Interviewer: The target is a phage head-tail adaptor from Clostridium perfringens: MKVDIGMLRDKCEVVREQITINELGFNEKEYITVCSPYCYREPIDSTAYFSANKSGTTLKYKYYIRRRELDESLFIRYKDKLYNIVHVTKDIRKPLMEILAEVRE

The starting design is a 69-residue minibinder: NPIIEFTEEQIELGRQFGDALRRARGNPEAAREAEELADELFGIYIQLGEENDVPPYEVHIQLIERVQQ

How does it sit?

Designer: All structures and binding effects here are computed predictions, not experimental findings. On the binder's second helix, F42, Y45 and I46 cover a hydrophobic patch formed by target I5, L8, P95 and L96, while E50 pairs with target R68. The following loop and third helix reach target K11 and Y38.

Interviewer: What does F42W do?

Designer: It is predicted to impair binding severely. Phenylalanine lies against target D4, I5, P95 and L96, whereas the mutant finds no reliable placement. The larger ring probably doesn't fit.

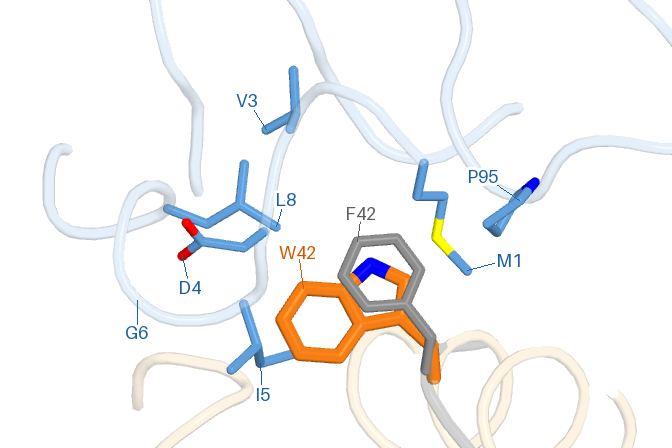
F42W overlaid on the parent pose near target I5 and P95, with the old side chain gray, the new orange and target residues blue. Each close-up shows one of several predicted models, with close polar atoms joined by dashes; the text follows the consensus of the predictions, so the two can differ.

Interviewer: And I46L, one turn along?

Designer: This edit is predicted to improve binding and enters the parent sequence. Leucine keeps target R66, P95 and L96, leaving L8 to binder F42, while binder E50 gains target S36 and a salt bridge to R66. Moving the side chain's branch point may help the helix settle.

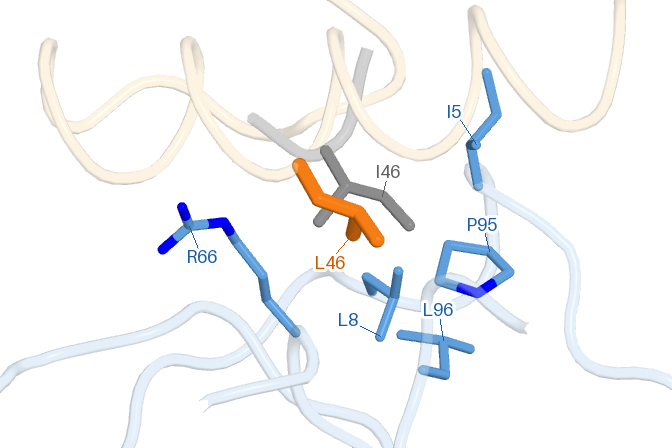
I46L among target L8, R66, P95 and L96.

Interviewer: What about G43Y+Y57F?

Designer: Predicted binding improves, and both edits are kept. Glycine only grazes target P95; tyrosine rests against R66, R67 and P95, hydrogen-bonding to R66 and the R67 backbone. On the third helix, F57 retains target I5 and G6. Filling the space at 43 is a plausible cause, though neither edit is isolated here.

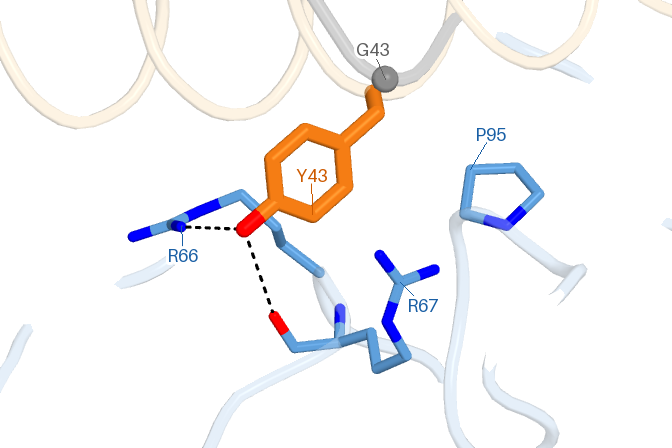
G43Y beside target R66, R67 and P95.

Interviewer: How does Y43H+Q47R fare?

Designer: It is predicted to impair binding. Histidine touches only target P95, losing tyrosine's hydrogen bonds, and arginine brings positive charge beside target R66. Either could hurt.

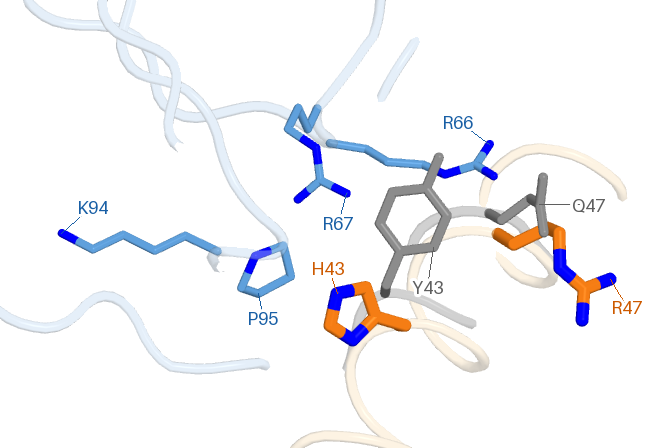
Y43H+Q47R near target R66, R67 and P95.

Interviewer: And F42M+Y43D?

Designer: Predicted binding is essentially unchanged, so the parent sequence stays. Methionine loses target L8 and L96, and aspartate trades tyrosine's contacts for a salt bridge to target R66, which binder E50 gives up. A new pairing of binder D39 with target K94 may help compensate.

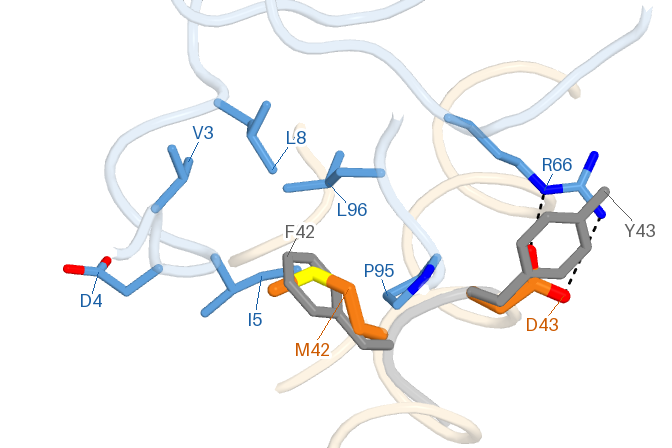
F42M+Y43D near target I5, R66 and P95.

Interviewer: What happens with Y45L+Q47E?

Designer: Modelled binding hardly moves, and neither edit is kept. Leucine touches target I5 as tyrosine does. Glutamate adds a salt bridge to target R66, perhaps offset by the cost of shedding water from the charges.

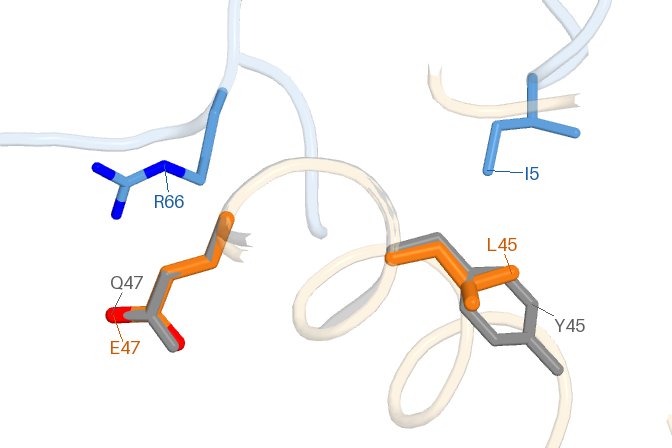
Y45L+Q47E beside target I5 and R66.

Interviewer: And E50D+V54F?

Designer: The pair is predicted to impair binding greatly, leaving no dependable pose. In the parent sequence, E50 bridges target R66 and R68, and loop residue V54 hydrogen-bonds through its backbone to target Y38. Aspartate may fall short, or phenylalanine may crowd the loop.

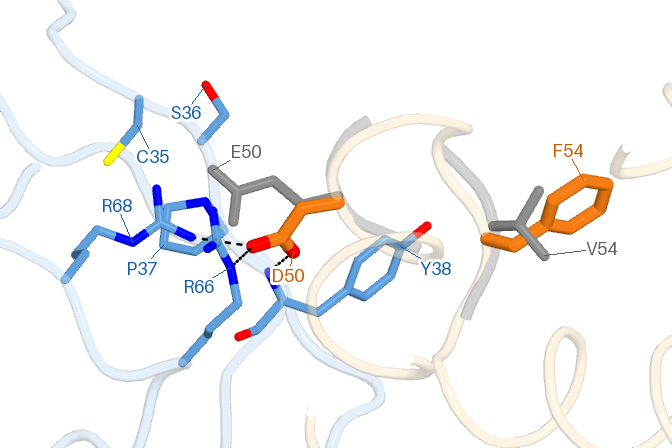
E50D+V54F near target Y38, R66 and R68.

Interviewer: What about Y43L+F57S?

Designer: Expected binding is badly impaired. Leucine keeps only target P95, and its side chain cannot hydrogen-bond. Serine gains a hydrogen bond to target R9 but abandons I5 and G6. Removing both rings probably sacrifices too much buried surface.

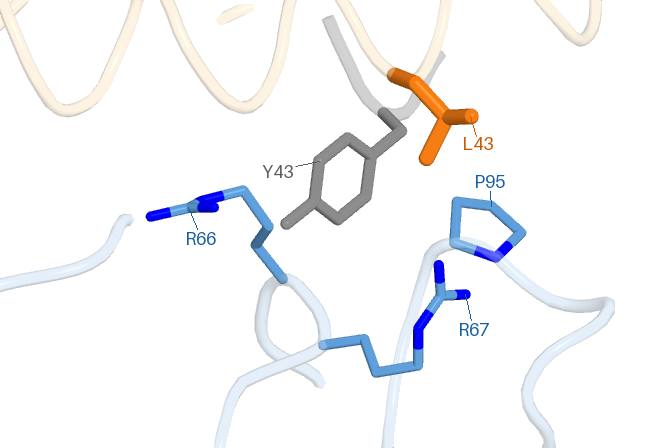
Y43L beside target R66, R67 and P95.

Interviewer: How does F42N+P55R compare?

Designer: It is predicted to improve binding and becomes the parent sequence. Asparagine keeps just target I5 and P95, while binder L46 gains I5 and binder D39 pairs with target K94. In the loop, arginine preserves proline's contact with target Y38 and adds R9, hydrogen-bonding to its backbone, although binder D53 loses a hydrogen bond to Y38. The loop's longer reach may help, but the edits' contributions can't be separated.

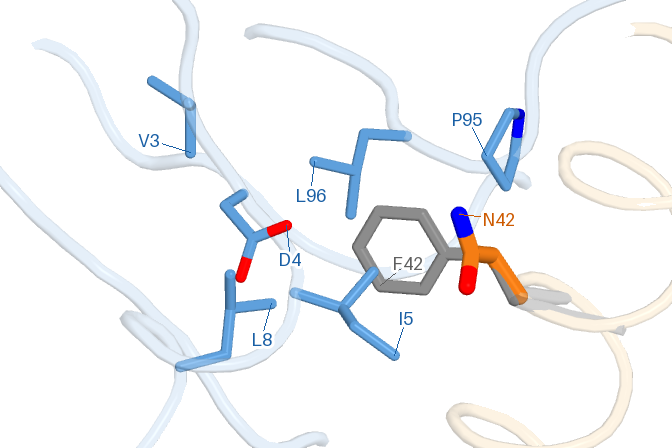
F42N near target I5, L8, P95 and L96.

Interviewer: And D39N+Y43D, both on the second helix?

Designer: This mutant is predicted to impair binding. Neutral asparagine loses the salt bridge to target K94. Aspartate again replaces tyrosine's contacts and takes target R66 from binder E50, this time without that possible compensation.

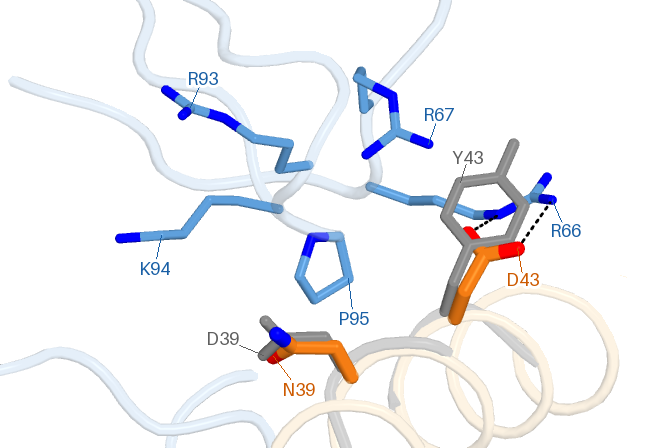
D39N+Y43D near target R66, K94 and P95.

Interviewer: What does L46E+D53L do?

Designer: It sharply impairs predicted binding, and no convincing complex forms. Glutamate puts charge where leucine meets target I5, P95 and L96, which is probably costly. Leucine at 53 cannot keep the loop's salt bridge to target K11.

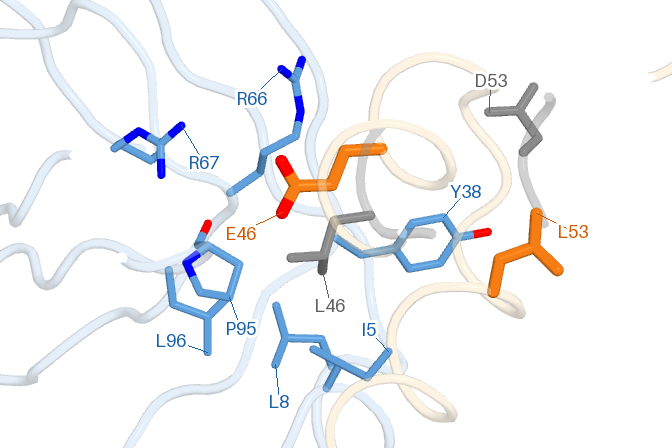
L46E+D53L overlaid on the parent pose near target Y38, P95 and L96.

Interviewer: And N42W+P56W?

Designer: Together they are predicted to impair binding heavily, with no settled pose. Tryptophan at 42 is already unfavorable in the starting design, and another replacing compact P56 against target Y38 may add crowding.

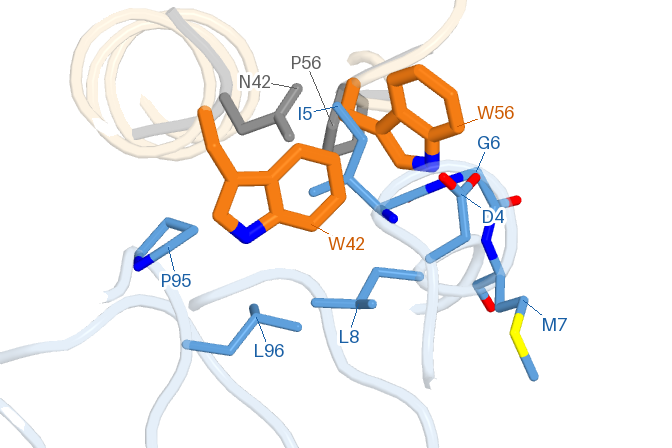
N42W+P56W overlaid on the parent pose near target I5, L8 and P95.

Interviewer: What about D39A+D53G?

Designer: Computed binding is severely impaired, and the placement becomes uncertain. The edits remove the charges that pair with target K94 and K11, which may anchor opposite ends of the interface. Glycine could also loosen the loop.

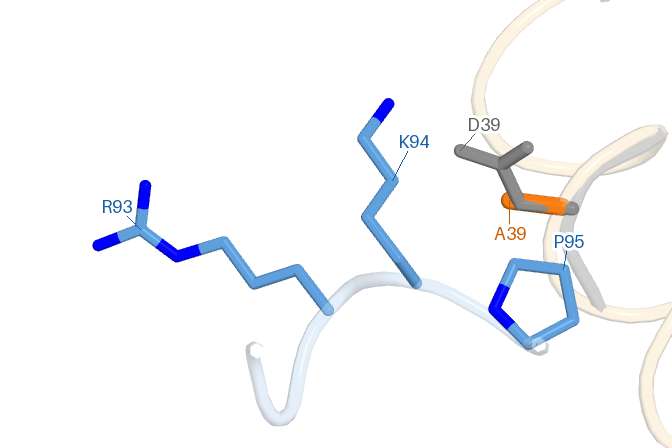
D39A overlaid on the parent pose near target R93, K94 and P95.

Interviewer: How about L46F+F57Y?

Designer: That is predicted to impair binding drastically, without a trustworthy pose. Phenylalanine may overfill leucine's place among target I5, P95 and L96. The edit at 57, beside target G6, adds only a hydroxyl.

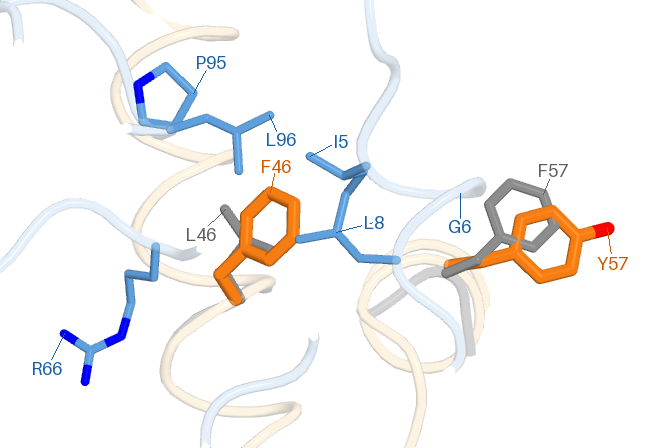
L46F+F57Y overlaid on the parent pose near target I5, G6 and L96.

Interviewer: And D39Y+N42M?

Designer: Predicted binding suffers greatly, and the binder has no clear seat. Tyrosine forfeits the salt bridge to target K94, and methionine lengthens the side chain facing target I5 and P95. An earlier mutant tolerates M42, so suspicion falls on D39Y, though the background differs.

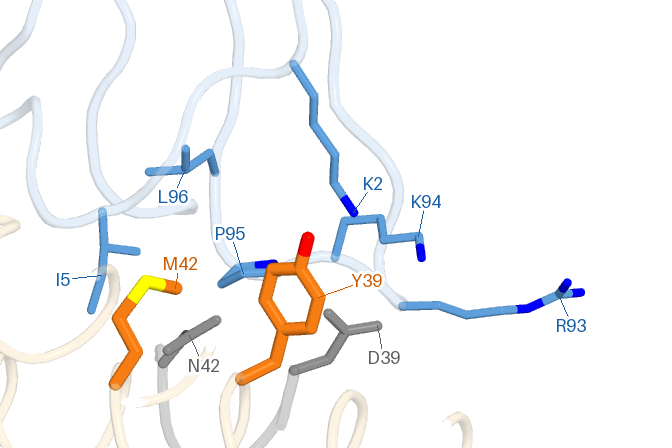
D39Y+N42M overlaid on the parent pose near target I5, K94 and P95.

Interviewer: What does P56M do?

Designer: It is predicted to impair binding severely, leaving no credible arrangement. Proline meets target Y38 at the start of the binder's third helix, and its rigid ring probably shapes that corner as flexible methionine cannot.

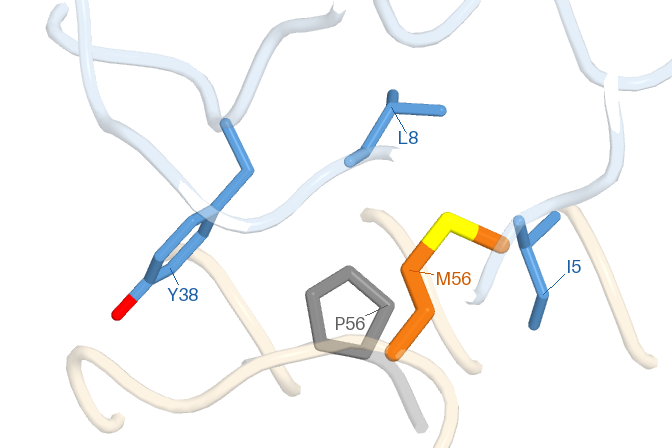
P56M overlaid on the parent pose near target I5, L8 and Y38.

Interviewer: And F57Y alone?

Designer: Expected binding stays about level, so F57 remains. Either ring touches target G6. This points to L46F as the problem in the earlier pair.

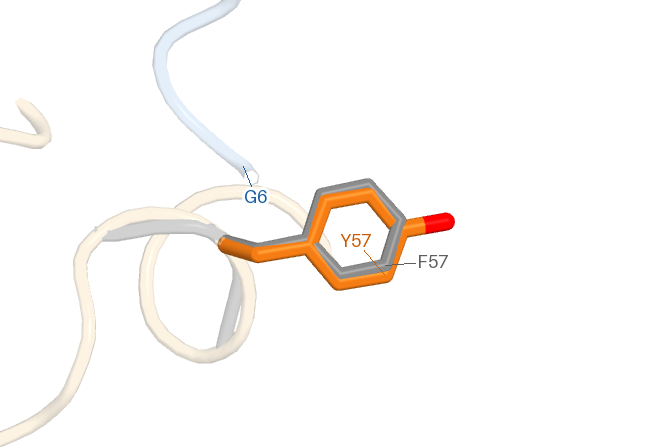
F57Y beside target G6.

Interviewer: What about F17H?

Designer: It makes little difference to predicted binding and isn't kept. The position lies on the first helix, where neither residue consistently touches the target.

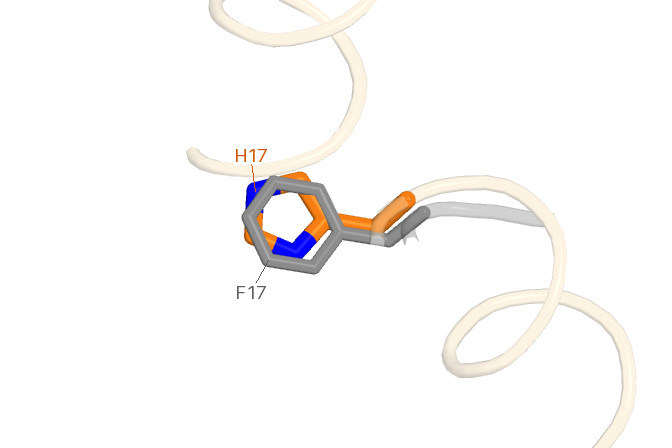
F17H, with no target residue close enough to draw.

Interviewer: Which design is best overall?

Designer: The one carrying F42N+G43Y+I46L+P55R+Y57F. It is predicted to bind far better than the start, with a confidently modelled interface: NPIIEFTEEQIELGRQFGDALRRARGNPEAAREAEELADELNYIYLQLGEENDVRPFEVHIQLIERVQQ

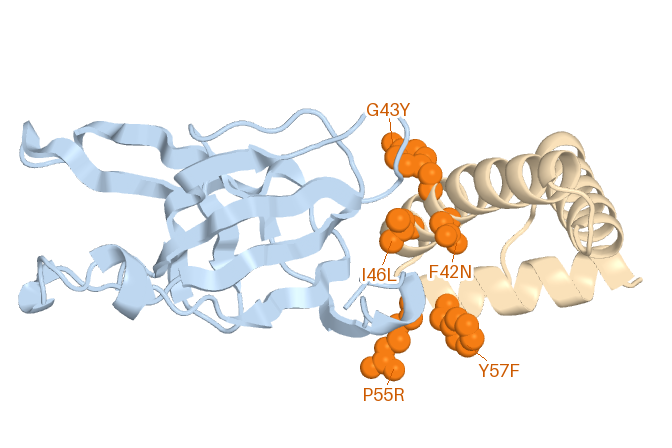
The final complex, with the target pale blue, the binder pale orange and changed side chains as orange spheres.

Interviewer: So what does this target want from a binder?

Designer: The predictions favor a medium-sized aliphatic residue, leucine, at binder 46 against target I5, P95 and L96, and proline at 56 against target Y38. Paired edits suggest tyrosine at 43 for target R66 and R67, an aromatic ring at 57 over target G6, and N42 together with R55, which reaches target R9. They also support acidic residues facing the basic rim: binder D39, E50 and D53 opposite target K94, R66/R68 and K11. The predictions disfavor stripping those acids, placing tryptophan at 42, putting a ring or charge at 46, replacing P56 with something larger and, less certainly, adding positive charge beside target R66.